Interviewer: The target is a beta/gamma crystallin from Micromonospora, and the binder is a nanobody, numbered here straight along its chain. Which target surface does the nanobody cover?
Target sequence: MAKNVQDRRGGWRRAKIVGLLAAAATVGTLASATPAFASTGTTTVCSKGNYGSQLVFVNRGGFATFVMPPGKCTSVHFGKYRSERVDVYGYNGAKVFLGYAYINDWKRSTFNTYGSIPGSPYFKLSVS
Starting nanobody: QVQLQESGGGLVQPGGSLRLSCAASGDTSNILAVGWYRQAPGHQRELVAVKDRYGNTYYTESVKGRFTISRDNARKMVYLQMNSLKPEDTAVYYCNAIVSRRWGDDVEFTSYWGQGTQVTVSS

Predicted complex (target, then binder):
Amino acid sequence: MAKNVQDRRGGWRRAKIVGLLAAAATVGTLASATPAFASTGTTTVCSKGNYGSQLVFVNRGGFATFVMPPGKCTSVHFGKYRSERVDVYGYNGAKVFLGYAYINDWKRSTFNTYGSIPGSPYFKLSVS
Amino acid sequence: QVQLQESGGGLVQPGGSLRLSCAASGDTSNILAVGWYRQAPGHQRELVAVKDRYGNTYYTESVKGRFTISRDNARKMVYLQMNSLKPEDTAVYYCNAIVSRRWGDDVEFTSYWGQGTQVTVSS
Repeated sequence: MAKNVQDRRGGWRRAKIVGLLAAAATVGTLASATPAFASTGTTTVCSKGNYGSQLVFVNRGGFATFVMPPGKCTSVHFGKYRSERVDVYGYNGAKVFLGYAYINDWKRSTFNTYGSIPGSPYFKLSVS
Repeated sequence: QVQLQESGGGLVQPGGSLRLSCAASGDTSNILAVGWYRQAPGHQRELVAVKDRYGNTYYTESVKGRFTISRDNARKMVYLQMNSLKPEDTAVYYCNAIVSRRWGDDVEFTSYWGQGTQVTVSS
């Protein structure tokens, strides 16, 4: 995307520090119950700490999952990029940037968040 | 293990400037991103700025155009230049680093924090 001052809600700017309509943010809450191709493009976030968790898909205009409360998971189903940046956030009053990873859409990627906010939040990315 | 030590806080008048420093030590080879948070009395810690290893940055709306996060990898330092300071910027500021560790097919992402440095903006 062009370098500009415009912020995507929750987005990042490159170098100059380089955000859009966040109105199109779509969040999937459906369970992944699908045919033999279901795991292709499946990315899951599960909140296993005391805080809500959210994935933001940078290459998709900042598409963001709902913040999944403790004990809940959600999945989205994509199948386009062999490498796509996903930013991970935790919420318990405070918003905490937990990190980022590049995922392959043709694999199953699961982000499990742990720990506490306030405190020491962390997450594990598993790929299968 | 990564250890973070902040410095540069203090008392400053509205409109003034401060530069916060954060020295990183320990196993710093896998730091994915560095950041600054702040916490005012009676409030939760809030994200102020982040810089990832590719140079991309994020700033919370209330500090855009006034604060700049930077990093000196050779000296293992993280900085927050704070200009045009306002009373609402008063808080303890915390340095943050996110480190990844590979475990076979899994990767773990861990947050490390400094002890904080007080910034007070007051007439």

Designer: It covers an exposed patch of strands. Val96, Phe97, Leu98, Tyr100 and Tyr102 make much of it greasy and aromatic, and Arg85 adds a positive charge. Alongside runs the target's Tyr122 to Ser126 stretch, whose backbone is open to pairing. The nanobody's CDR3 pairs with that stretch through Val107 and Phe109, while its Asp52, in CDR2, forms a salt bridge with Arg85. Everything discussed here, structures and rankings alike, is a computational prediction; no binding has been measured in an assay.

Interviewer: So the starting nanobody is the current lead, and each variant is compared with the lead of its moment. Take methionine in place of Ile98, in CDR3.

Designer: This variant is a far poorer predicted binder, so the lead stays. Ile98 packs against the target's Leu98. With Met98 the model settles on no reliable placement, so there are no new contacts to read. Perhaps the longer, more flexible chain fits this greasy spot less well.

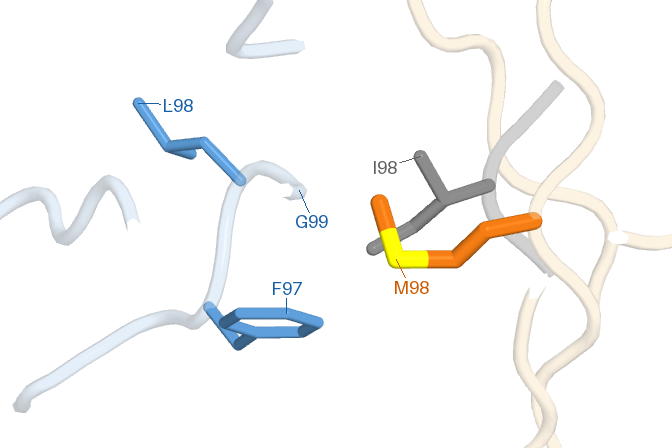
Methionine in place of Ile98, with the old side chain in gray, the new one in orange and the target's Phe97, Leu98 and Gly99 in blue. In every panel, a dashed line is a polar contact in that particular model; a bond that most other predictions lack is treated as absent in the text.

Interviewer: Next, glutamate in place of Asp52, in CDR2. The charge is the same and the side chain is one carbon longer.

Designer: It is predicted to bind more weakly, by a plain margin, and isn't kept. Glu52 still forms the salt bridge with the target's Arg85 and still packs on Tyr100. The binding pose shifts, though: Leu32 loses its backbone hydrogen bond to Tyr100, and Tyr54 loses its packing on Tyr100 and Tyr102. The extra length may be what disturbs these neighbors.

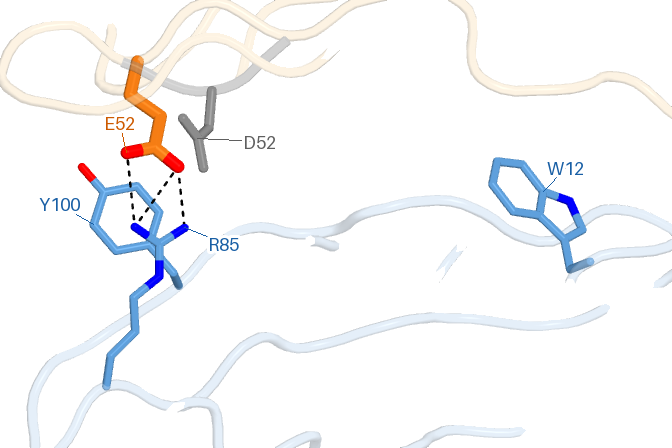
Glutamate in place of Asp52, near the target's Trp12, Arg85 and Tyr100.

Interviewer: What about leucine in place of Ser111, late in CDR3?

Designer: That substitution outperforms the lead in silico and is carried forward. Ser111 makes only slight contact with the target's Pro121, whereas Leu111 packs against Leu98. A likely reason is that a greasy side chain suits this greasy patch better than a small polar one.

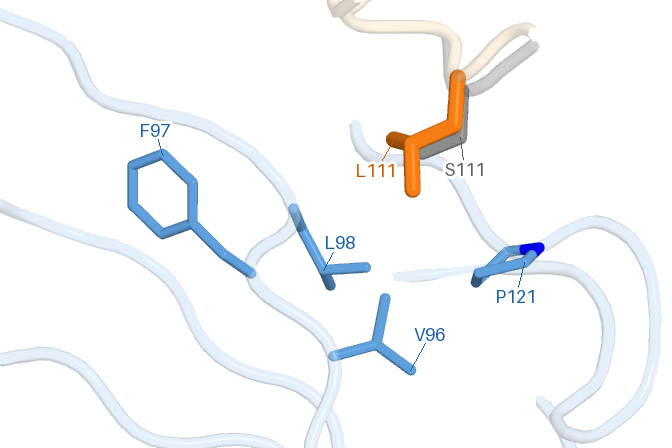
Leucine in place of Ser111, with the target's Val96, Phe97, Leu98 and Pro121.

Interviewer: With Leu111 in the current lead, two substitutions arrive together: lysine in place of Arg53 in CDR2, and serine in place of Phe109 in CDR3.

Designer: Predicted binding is about level, so the lead is unchanged. Residue 53 grazes the target's Tyr100 either way. Ser109 keeps the backbone pairing with Phe123 and some packing there, and its side chain hydrogen-bonds to the backbone of Leu98. Nearby, the binder's Asp105 gains a salt bridge with the target's Lys107, while Asp106 loses its hydrogen bond to Ser126 and Glu108 its packing on Tyr122. These gains and losses may roughly cancel.

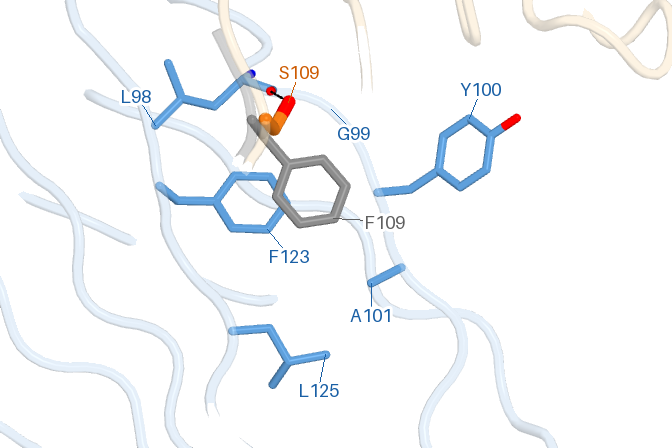
Serine in place of Phe109, with the target's Leu98, Gly99, Tyr100, Ala101, Phe123 and Leu125.

Interviewer: Now leucine in place of Ile98, which keeps the same atoms in a different branching.

Designer: It is computed to be strongly unfavorable, and the lead stands. In the lead, Ile98 packs on the target's Phe97, Leu98 and Gly99. Leu98 of the binder sits against Gly99 and Tyr100 instead, and the pose shifts. Gln44 loses its hydrogen bond to the backbone of Ala94, and Asp106 its packing on Ser126. Since size and greasiness are unchanged, the side chain's shape is the likely issue.

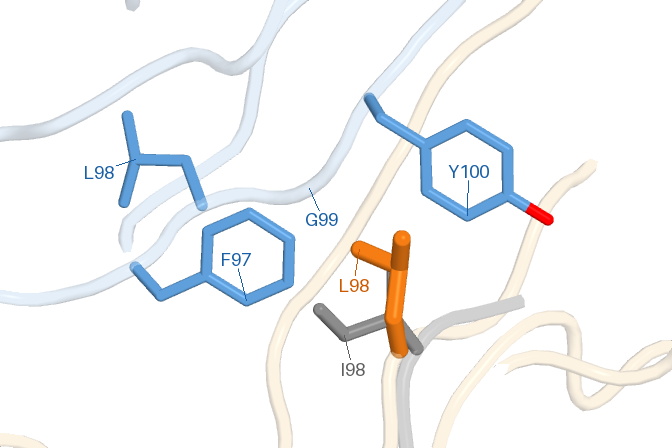
Leucine in place of Ile98, beside the target's Phe97, Leu98, Gly99 and Tyr100.

Interviewer: And leucine in place of Phe109?

Designer: This one is predicted to diminish binding greatly, so it is dropped. Yet Leu109 keeps the backbone pairing with the target's Phe123, still packs there and adds contact with Gly99. The listed costs are a shifted pose and the loss of Gln44's hydrogen bond to the backbone of Ala94. Those contacts don't fully explain so large a drop, and losing the aromatic ring can't be the whole story, because the variant with Ser109 holds level.

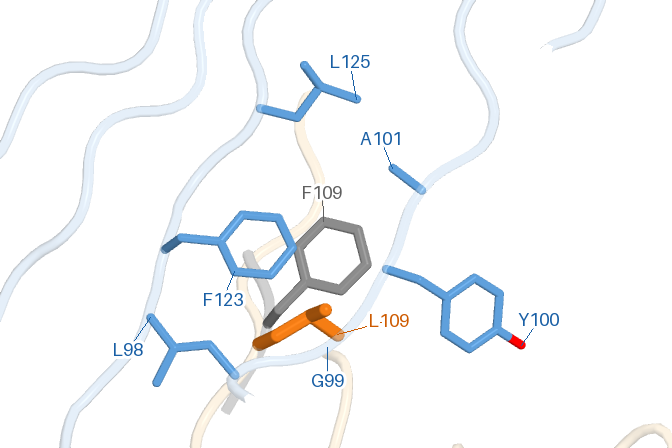
Leucine in place of Phe109, with the target's Leu98, Gly99, Tyr100, Ala101, Phe123 and Leu125.

Interviewer: Then a pair in CDR3: valine in place of Ile98 and arginine in place of Asp106.

Designer: The pair underperforms badly in silico, and the lead is kept. No trustworthy pose emerges, so its contacts can't be described. What is at stake is Ile98's greasy packing and Asp106's hydrogen bond to the target's Ser126. Val98 is smaller and Arg106 reverses a charge; either could hurt, and the pair can't say which does.

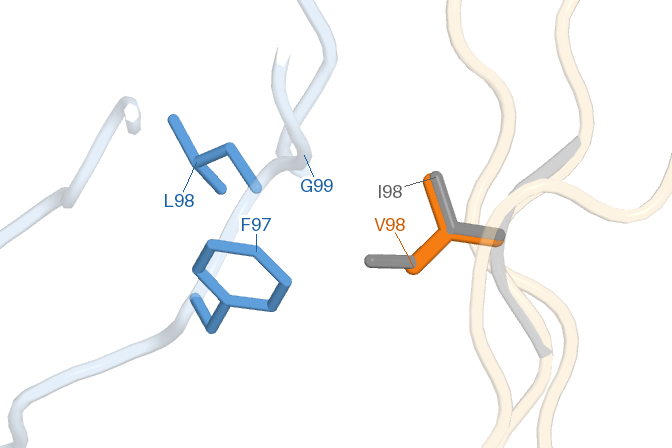
Valine in place of Ile98, laid onto the earlier design's pose, with the target's Phe97, Leu98 and Gly99.

Interviewer: Another pair: tyrosine in place of Leu32, in CDR1, and aspartate in place of Arg53, in CDR2.

Designer: Predicted binding falls sharply, and neither substitution is retained. Leu32 packs on the target's Tyr100 and hydrogen-bonds to it through its backbone; Arg53 only grazes that same tyrosine. The model finds no dependable pose for the variant, so the contacts offer no explanation and the blame can't be divided.

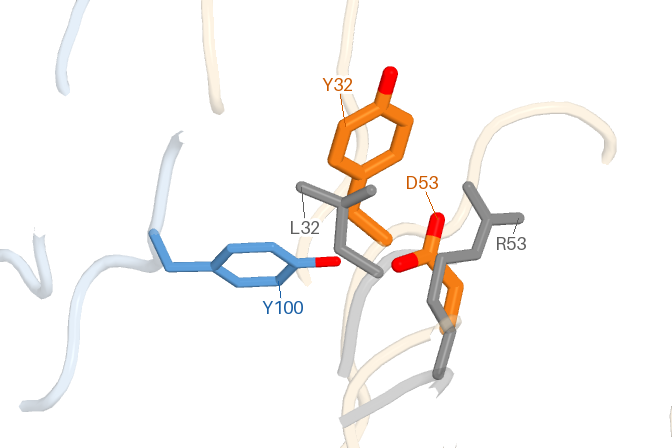
Tyrosine in place of Leu32 and aspartate in place of Arg53, near the target's Tyr100.

Interviewer: Aspartate in place of Tyr54, in CDR2, together with histidine in place of Leu111?

Designer: It is a far poorer predicted binder, so Tyr54 and Leu111 remain. On paper it gains polar contacts: Asp54 forms a salt bridge with the target's Arg85 and a hydrogen bond to Tyr102, and His111 hydrogen-bonds to the backbone of Leu98. Against that, packing on Tyr102 goes, as do Leu32's backbone hydrogen bond to Tyr100 and Ile98's packing on Leu98. Perhaps the new polar contacts don't repay the lost greasy ones.

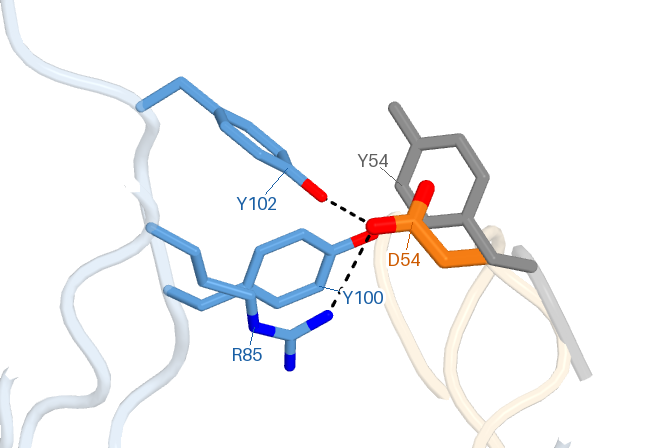
Aspartate in place of Tyr54, with the old binder laid onto the new pose and the target's Arg85, Tyr100 and Tyr102.

Interviewer: Asparagine in place of Leu32, paired with tyrosine in place of Val107 in CDR3.

Designer: Together they are predicted to boost binding, and both join Leu111 in the lead. Asn32 keeps the backbone hydrogen bond to the target's Tyr100 and the packing there, and its side chain adds a hydrogen bond to Tyr100's backbone. Tyr107 keeps the backbone pairing with Leu125 and now packs on it. Elsewhere, Gln44 gains a hydrogen bond to the backbone of Asn92, Trp113 one to that of Gly119, and Leu111 packs on Pro121. The added contacts fit the gain, but the two substitutions share the credit.

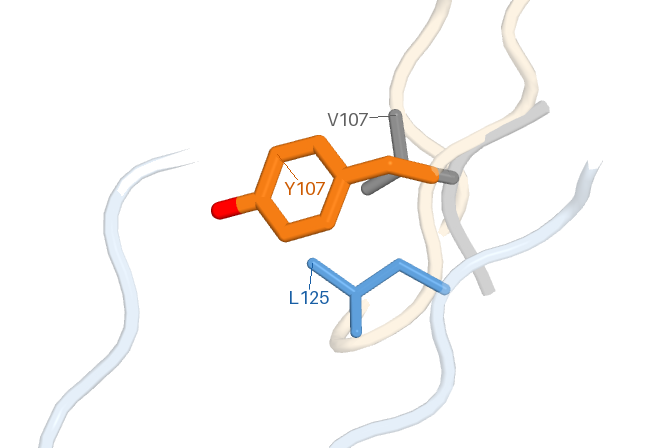
Tyrosine in place of Val107, with the old binder laid onto the new pose and the target's Leu125.

Interviewer: From that lead, tryptophan in place of Asp52 and isoleucine in place of Tyr54.

Designer: This is computed to be highly unfavorable, and the lead holds. There is no reliable pose to inspect. The likeliest cost is Asp52's negative charge, which pairs with the target's Arg85 and which tryptophan can't supply. Tyr54's packing on Tyr100 and Tyr102 is also put at risk, so the cause stays shared.

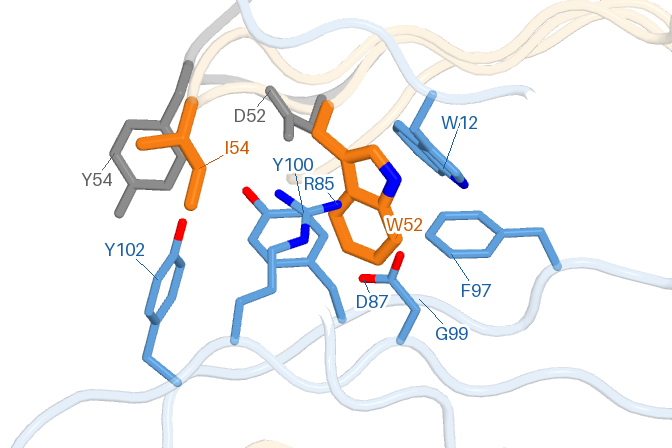
Tryptophan in place of Asp52 and isoleucine in place of Tyr54, laid onto the earlier design's pose, with the target's Trp12, Arg85, Asp87, Phe97, Gly99, Tyr100 and Tyr102.

Interviewer: Glutamine in place of Ile98, with aspartate in place of Tyr107?

Designer: Expected binding is much weaker, and the lead doesn't change. Again the model gives no steady placement. A polar glutamine seems ill suited to the greasy surface of the target's Phe97 and Leu98, and Asp107 gives up the ring that packs on Leu125. Which matters more is unresolved.

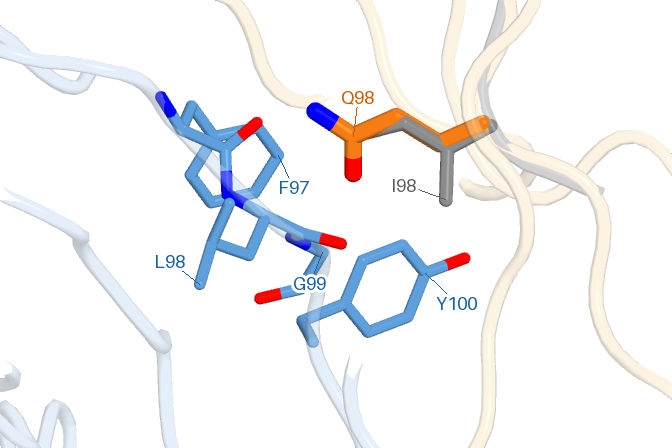
Glutamine in place of Ile98, laid onto the earlier design's pose, with the target's Phe97, Leu98, Gly99 and Tyr100.

Interviewer: Serine in place of Asn32, and tyrosine in place of Asp52.

Designer: The variant is predicted to bind far more weakly, so Asn32 and Asp52 stay. Ser32 keeps only the backbone hydrogen bond to the target's Tyr100. Tyr52 packs on Arg85, Asp87, Phe97 and Tyr100 and hydrogen-bonds to Asp87, but the salt bridge with Arg85 is gone. The pose shifts, costing Tyr54 its packing on Tyr100 and Tyr102 and Gln44 its hydrogen bond to the backbone of Asn92. Losing the charge pairing is a plausible contributor.

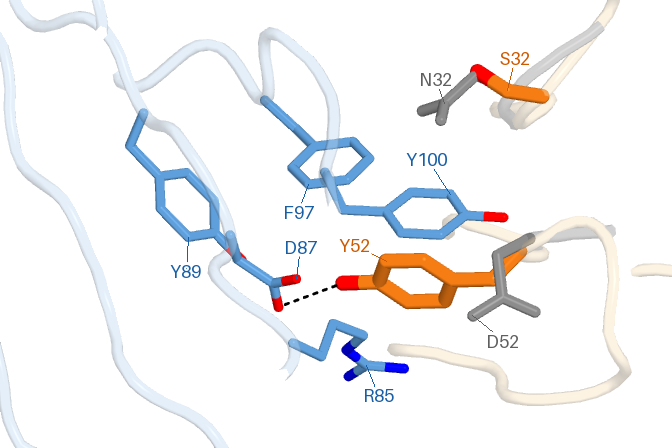
Tyrosine in place of Asp52 and serine in place of Asn32, with the old binder laid onto the new pose and the target's Arg85, Asp87, Tyr89, Phe97 and Tyr100.

Interviewer: Serine in place of Tyr59, at the far end of CDR2?

Designer: It comes out roughly even with the lead in silico, and isn't adopted. Tyr59 has only a marginal contact with the target's Gly11, and Ser59 has no lasting one, so little is lost directly. Gln44 does lose its hydrogen bonds to the backbones of Asn92 and Ala94, and why that costs so little isn't clear from the contacts.

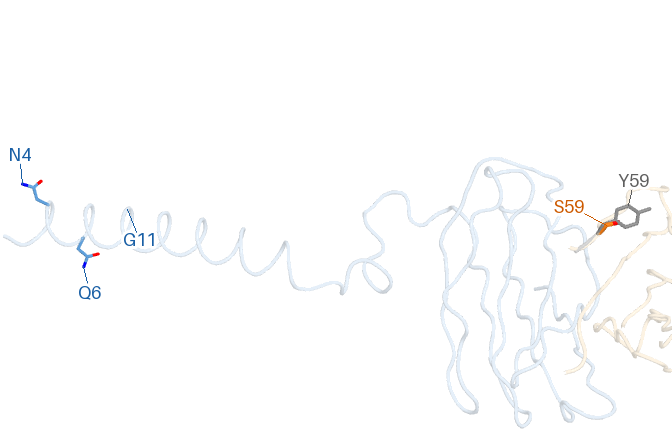
Serine in place of Tyr59, near the target's Asn4, Gln6 and Gly11.

Interviewer: And arginine in place of Tyr54?

Designer: Predicted binding is again much the same, and the lead stays put. Arg54 still packs on the target's Tyr102 but no longer on Tyr100. Asn32 loses its backbone hydrogen bond to Tyr100, and Gln44 its bond to the backbone of Asn92. The long arginine side chain may keep enough contact with Tyr102 to compensate.

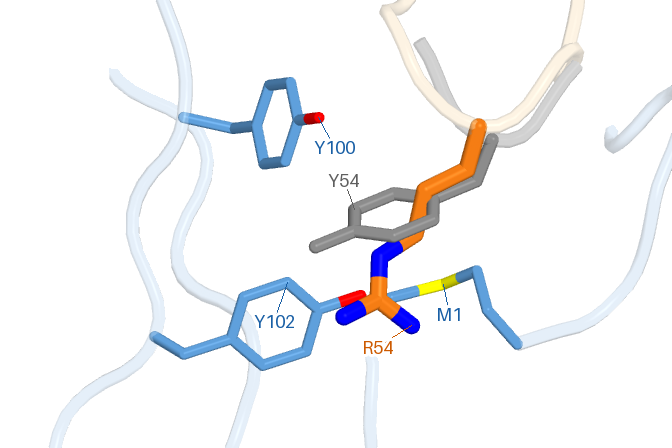
Arginine in place of Tyr54, with the target's Met1, Tyr100 and Tyr102.

Interviewer: Which design finishes as the best?

Designer: The one carrying Asn32, Tyr107 and Leu111. It is predicted to bind far more tightly than the starting nanobody.
Final nanobody: QVQLQESGGGLVQPGGSLRLSCAASGDTSNINAVGWYRQAPGHQRELVAVKDRYGNTYYTESVKGRFTISRDNARKMVYLQMNSLKPEDTAVYYCNAIVSRRWGDDYEFTLYWGQGTQVTVSS

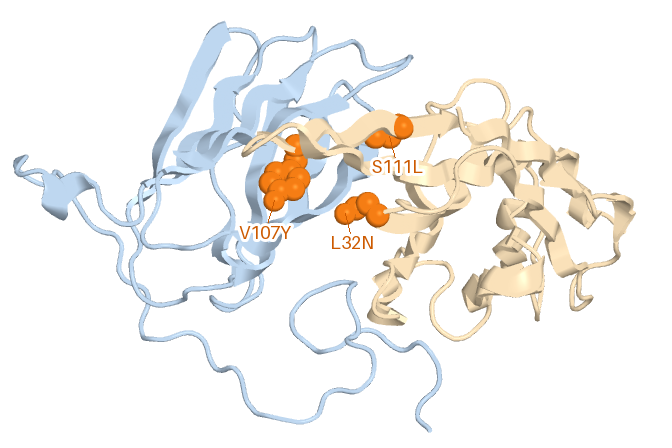
The whole final complex, with the target in pale blue, the binder in pale orange and the side chains that differ from the start as orange spheres.

Interviewer: What, then, does this target want from a binder?

Designer: The predictions favor a greasy, closely fitted side chain against the target's Phe97 and Leu98. Isoleucine at binder position 98 fills that role: methionine and leucine each fare far worse alone, and valine and glutamine do so within pairs. Leucine at 111 adds to the same patch, while histidine there appears only in a losing pair.

Arg85 calls for a negative charge of the right length. Aspartate at 52 is favored over glutamate, and tyrosine and tryptophan there both sit in pairs that fall sharply.

Along the target's Phe123 to Leu125, the predictions favor keeping CDR3's backbone pairing. Tyrosine at 107 and asparagine at 32 look helpful, though they were only tested together. At 109, phenylalanine is a sound choice, serine is tolerated alongside Lys53, and leucine is best avoided.

Position 54 accepts tyrosine or arginine, while aspartate and isoleucine appear only in losing pairs. Position 59 has room to vary. The broad caution is against trading fitted greasy contacts for polar ones, or counting contacts alone: Leu109 keeps its main ones and still drops far behind.